# Design review: a minibinder against a type-4 uracil-DNA glycosylase

The target was the type-4 uracil-DNA glycosylase from a Planctomycetota bacterium.

Target sequence: MDSAVPSSANPAPSSAAPTTLEAVRSQAAACQDLDILRAAVATCRACGLCETRTQTVFADGDGSAGILFIGEAPGANEDEQGVPFVGRAGKLLTDIITKGMGLERERVAIANILKCRPPENRDPSTQEKRTCTPWLDRQIELLAPRVVIPLGKHASGHILGSDAAMGAMRGRIHELENGVRVVPTYHPAYLLRSPGQKKACWEDIKLAMSVV

Starting binder sequence: QPLSDEALLARLKAEARSGKFSEHLPPGITAEQLGRVLARFREEAKGDPALERFYREQLQDLGEIFRASEAMSESEAEAEENRRLREVVRRLQ

Nothing was measured at the bench; all structures and effects on binding were computed predictions.

## I to W at position 65

Mutating I to W at position 65 was predicted to impair binding. In the starting design, the first reference, I65 on helix 3 lay against target R88, L192 and R193. The variant could not be placed reliably, but an indole may have been too bulky there.

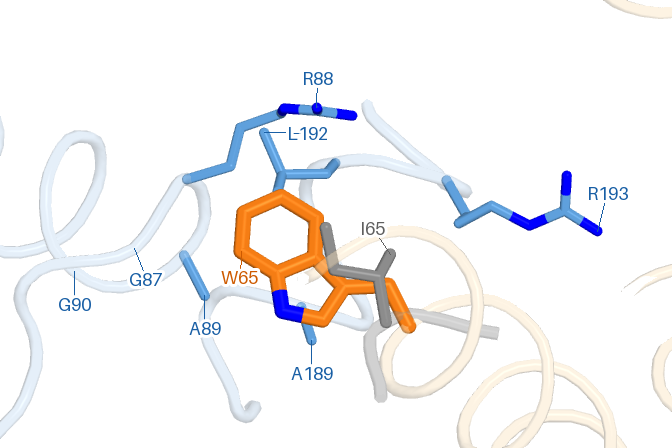
I to W at position 65, overlaid on the reference pose, with the old side chain gray, the new one orange and target residues including R88, L192 and R193 blue. In every panel, a dashed line is a polar contact in that particular model; the text goes by what most predictions agree on, which may be fewer bonds.

## S to T at position 75 and E to W at position 78

With S to T at position 75 and E to W at position 78, predicted affinity sank below the reference. The binder's loop residue S75 had touched target K153 and A165 and hydrogen-bonded to the M166 backbone, while binder E78 on helix 4 had only grazed K153. The new pose was uncertain, and neither mutation could be blamed alone.

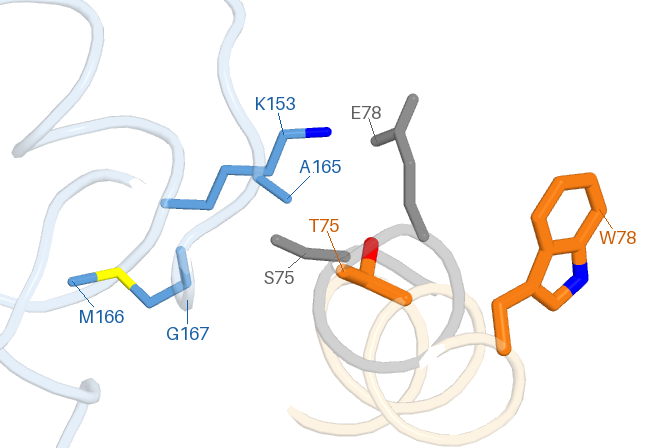
S to T at position 75 and E to W at position 78, near target K153, A165 and M166.

## F to M at position 21 and F to A at position 66

Taking on F to M at position 21 and F to A at position 66 brought a computed loss of binding. The binder's F21, in a loop, had made no lasting target contact, whereas F66 on helix 3 had rested on target R193. Losing that ring may have mattered, though the paired mutations and an unreliable pose left this open.

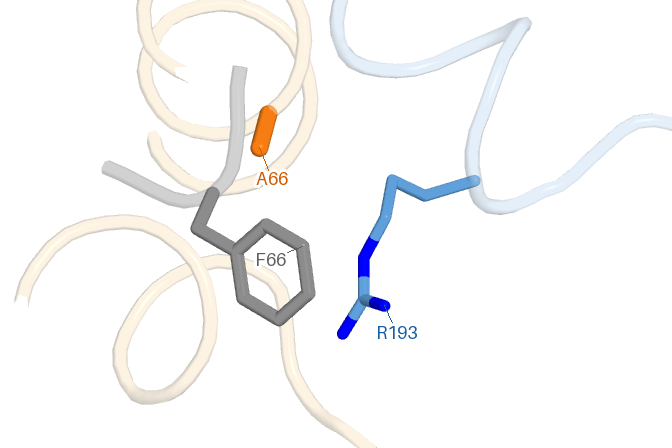
F to A at position 66, overlaid on the reference pose beside target R193.

## D to E at position 61

Modeling suggested that D to E at position 61 left binding about unchanged. D61 on helix 3 had held target R88 through packing, a salt bridge and a hydrogen bond to its backbone. The retained negative charge may have sufficed, but no dependable pose confirmed it, and D61 stayed.

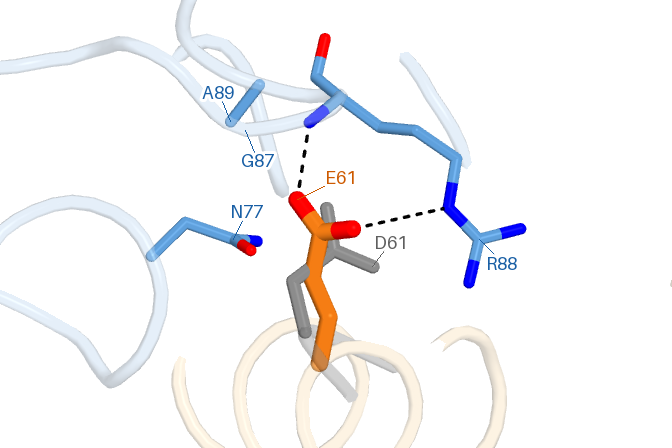
D to E at position 61, near target N77 and R88.

## F to S at position 66 and R to M at position 67

Combining F to S at position 66 with R to M at position 67 was expected to weaken binding. On helix 3, F66 had contacted target R193, and R67 had touched target D123 and hydrogen-bonded to the N121 backbone. Either substitution could have been costly, and the variant's placement was too uncertain to say more.

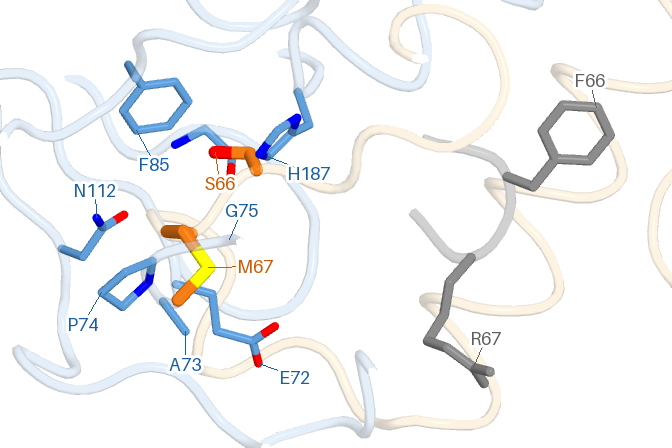
F to S at position 66 and R to M at position 67, overlaid on the reference pose with target E72, P74 and H187.

## H to P at position 24 and F to Y at position 66

With H to P at position 24 and F to Y at position 66, predicted affinity rose, and this variant became the reference. Binder position 24 had no stable target contact before or after, and Y66 lay on target R193 as F66 had. The contacts did not explain the gain, although proline might have stiffened the loop.

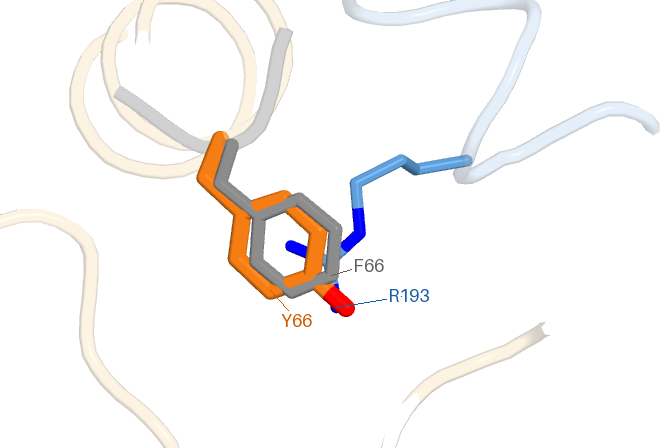
F to Y at position 66, beside target R193.

## D to V at position 61

Giving the binder D to V at position 61 resulted in a large predicted loss of binding. No trustworthy pose emerged, but valine's side chain could supply neither the salt bridge nor the hydrogen bond to target R88. Since glutamate had been tolerated, the carboxylate appeared to be what mattered.

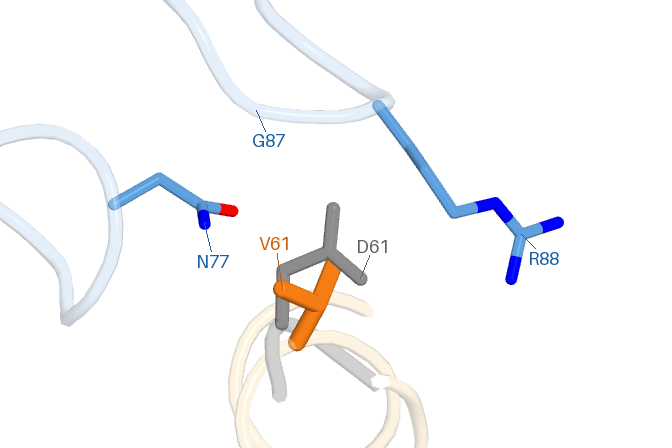
D to V at position 61, near target N77, G87 and R88.

## M to E at position 72

The modeled complex suggested that M to E at position 72 tightened binding, and the mutation was carried forward. On helix 3, the binder's E72 kept methionine's contacts with target G152, M166, Y186 and Y190 and added a hydrogen bond to the K153 backbone. Glutamate apparently offered similar reach with a useful polar tip.

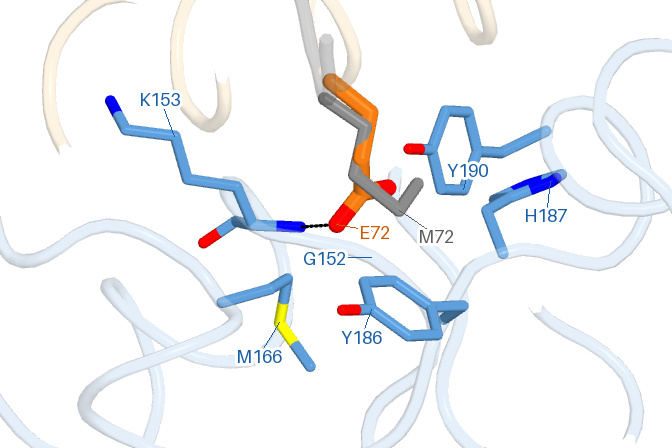
M to E at position 72, among target K153, M166, Y186 and Y190.

## E to A at position 64 and S to E at position 69

Pairing E to A at position 64 with S to E at position 69 was predicted to impair binding severely. On helix 3, A64 shed a like charge near target E78 and traded contact with target G75 for N121. Binder E69 gained a salt bridge to target R193, and Y66 a hydrogen bond to it, while binder Q58 lost a backbone hydrogen bond with target R88. These largely favorable-looking changes did not account for the drop.

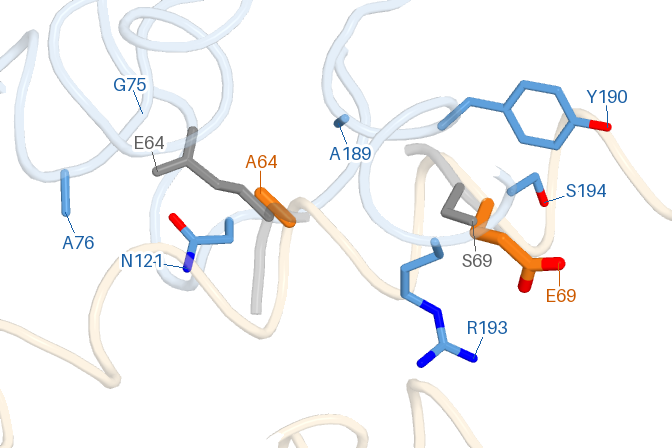
E to A at position 64 and S to E at position 69, near target G75, N121 and R193.

## Q to D at position 60

For Q to D at position 60, computed affinity fell below the reference. Q60 on helix 3 had hydrogen-bonded to target N77 and E80, but D60 kept only the contact with target A76. Binder E72 also lost touch with target Y186. Aspartate was probably a poor partner for the acidic E80.

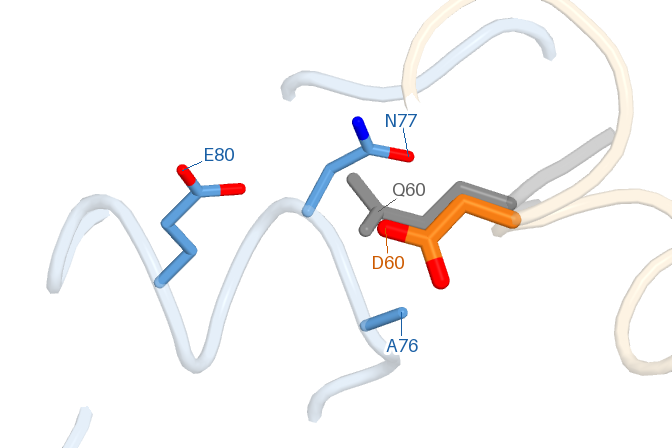
Q to D at position 60, near target A76, N77 and E80.

## L to A at position 62

When the binder took on L to A at position 62, the predicted result was weaker binding. Both side chains on helix 3 only brushed target R88, so the interface offered no explanation. Leucine may have supported the binder's own fold.

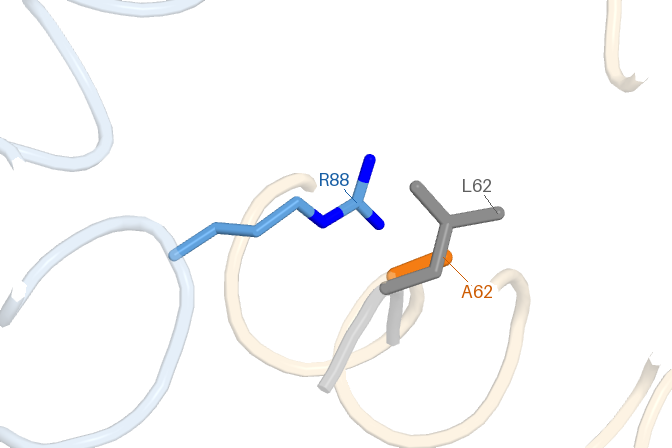
L to A at position 62, near target R88.

## E to Y at position 72

The modeled complex indicated that E to Y at position 72 loosened binding greatly. Tyrosine kept target Y190 but lost G152, M166, Y186 and the K153 backbone hydrogen bond. Binder R67 and S69 also parted from target R122 and R193, respectively. The rigid ring seemed ill suited to a site that had accepted flexible methionine and glutamate.

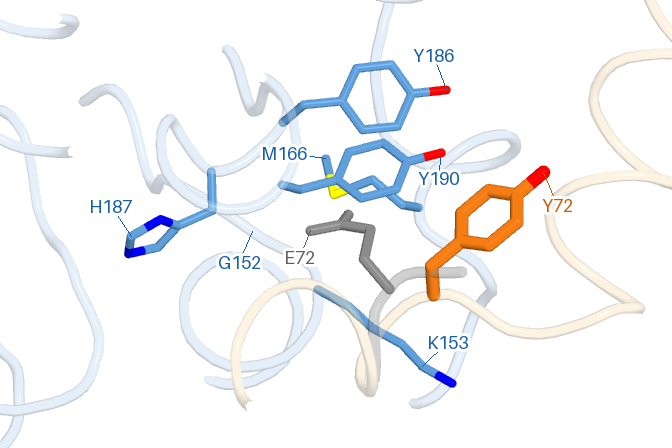
E to Y at position 72, among target G152, K153, Y186 and Y190.

## I to L at position 65 and E to D at position 76

Together, I to L at position 65 and E to D at position 76 hardly moved predicted binding, and neither was kept. L65 retained target R88, A189 and R193 but lost L192. On helix 4, D76 hydrogen-bonded to target Y186 and Y190, whereas E76 had bonded to the M166 and G167 backbone. Neighboring contacts also rearranged, so gains and losses may have canceled.

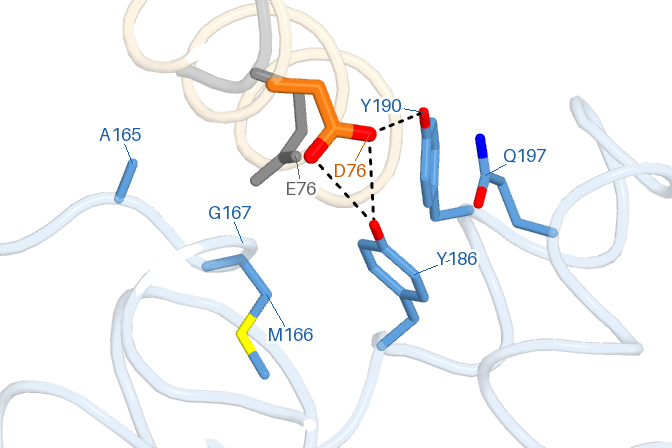
E to D at position 76, near target M166, G167, Y186 and Y190.

## E to Y at position 76

With E to Y at position 76, expected affinity stayed level with the reference, which was retained. Y76 made no persistent target contact, while binder E64 gained a backbone hydrogen bond with target N121. The bonds from E76 to target M166 and G167 therefore looked dispensable.

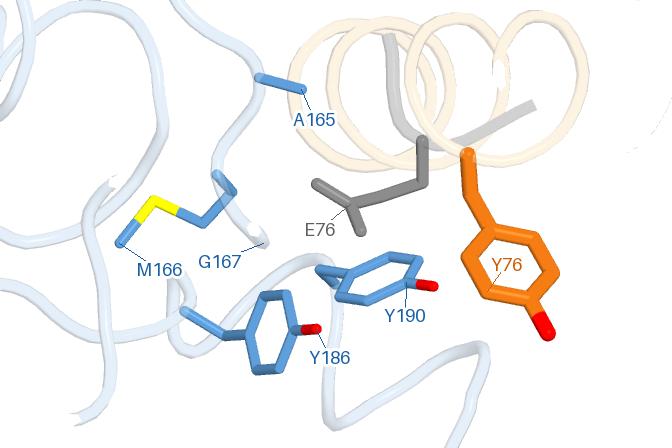
E to Y at position 76, near target M166 and G167.

## R to F at position 86

Taking on R to F at position 86 improved computed binding, making this variant the reference. R86 on helix 4 had lacked a steady target partner, but F86 settled against target N121 and the pose shifted. Binder F21 now met target R88 and L192, and P24 met target P195.

The shift cost the binder the E23 salt bridge and Q58 backbone hydrogen bond to target R88, along with the Q60 hydrogen bond to target N77. The added packing presumably outweighed those polar losses.

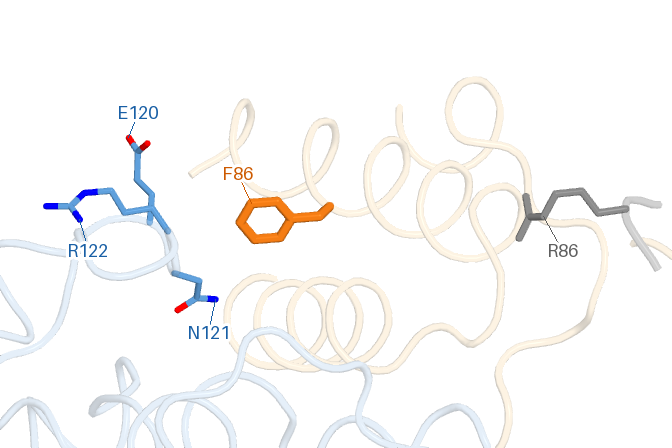
R to F at position 86, with the earlier binder overlaid on the new pose near target E120, N121 and R122.

## P to K at position 24

The modeled complex suggested that P to K at position 24 did not appreciably change binding, so proline stayed. Either loop residue lay against target P195, implying some tolerance here. Elsewhere, binder N82 gained contact with target R193, and binder R90 lost its salt bridge to target E120.

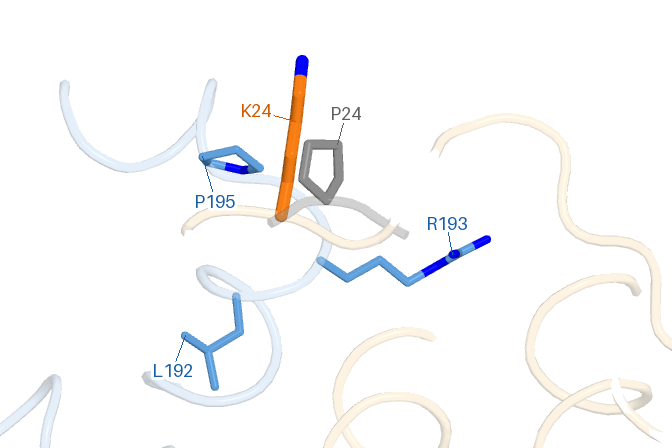
P to K at position 24, near target L192, R193 and P195.

## Q to N at position 60

Mutating Q to N at position 60 was predicted to improve binding, and it entered the reference. Both amides contacted only target A76, so the benefit was probably indirect. Binder F21 and E23 gained backbone hydrogen bonds with target R88, although binder R11 brought a like charge near it and D61 lost its salt bridge. Contacts from binder F21 to target L192 and from A68 to target Y190 also lapsed.

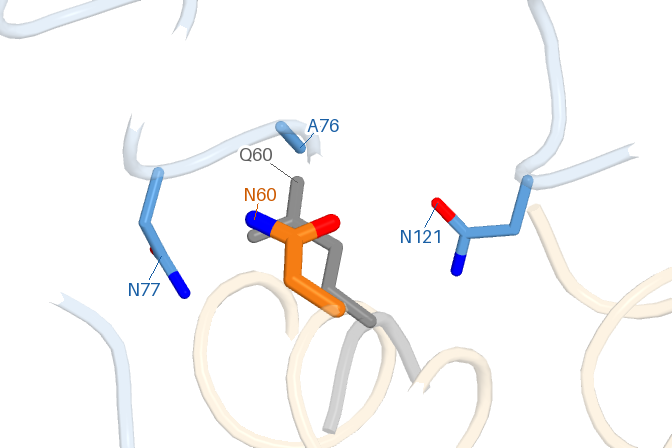
Q to N at position 60, near target A76, N77 and N121.

## L to R at position 25

For L to R at position 25, predicted affinity dropped below the reference. The binder's loop residue L25 had shared a backbone-to-backbone hydrogen bond with target L192, whereas R25 merely skimmed target R193. Around target R88, binder D61 regained its salt bridge, E15 exchanged its own for a backbone hydrogen bond, and F21 lost its backbone bond. A positive charge near R193 may have unsettled the loop.

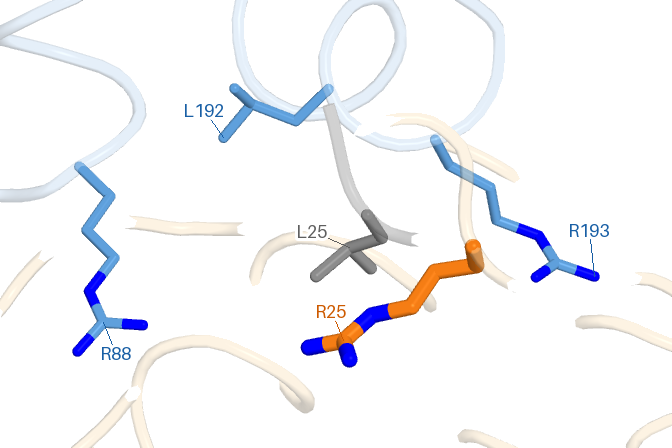
L to R at position 25, near target R88, L192 and R193.

## The resulting design

The best design carried H to P at position 24, Q to N at position 60, F to Y at position 66, M to E at position 72 and R to F at position 86. It was predicted to bind far better than the start, with a confidently modeled interface.

Final sequence: QPLSDEALLARLKAEARSGKFSEPLPPGITAEQLGRVLARFREEAKGDPALERFYREQLNDLGEIYRASEAESESEAEAEENRRLFEVVRRLQ

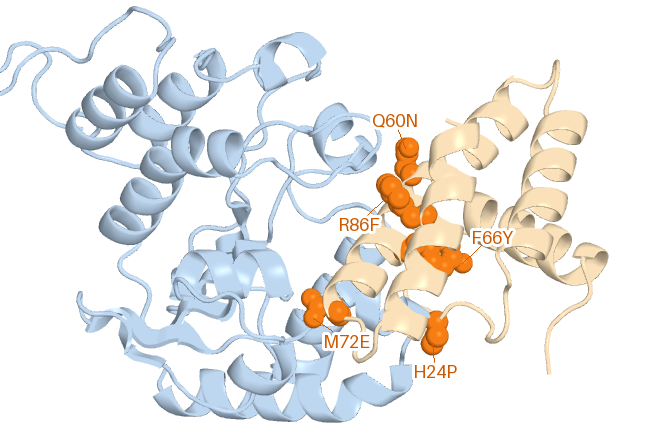
The final complex, with the target pale blue, the binder pale orange and the mutated side chains as orange spheres.

## What the predictions favored

Helix 3 carried the core of the interface. The predictions favored an acid at binder position 61 facing target R88, an aliphatic residue at 65 near target A189 and L192, and glutamate at 72 reaching the target's K153 backbone. Position 60 preferred a neutral amide, with asparagine ahead in the shifted pose. An aromatic ring at 66 against target R193 and arginine at 67, finally salt-bridged to target E72 and D123, also looked useful, though both were changed only in paired mutations.

Beyond that helix, phenylalanine was favored at binder position 86 against target N121. The binder's loop at 21 to 25 engaged target R88 and L192, largely through backbone hydrogen bonds. Positions 24 and 76 tolerated change.

The predictions argued against bulky rings at binder positions 65 and 72, valine at 61, aspartate at 60, alanine at 62 and arginine at 25. They also strongly disfavored alanine at 64 combined with glutamate at 69, despite the added salt bridge.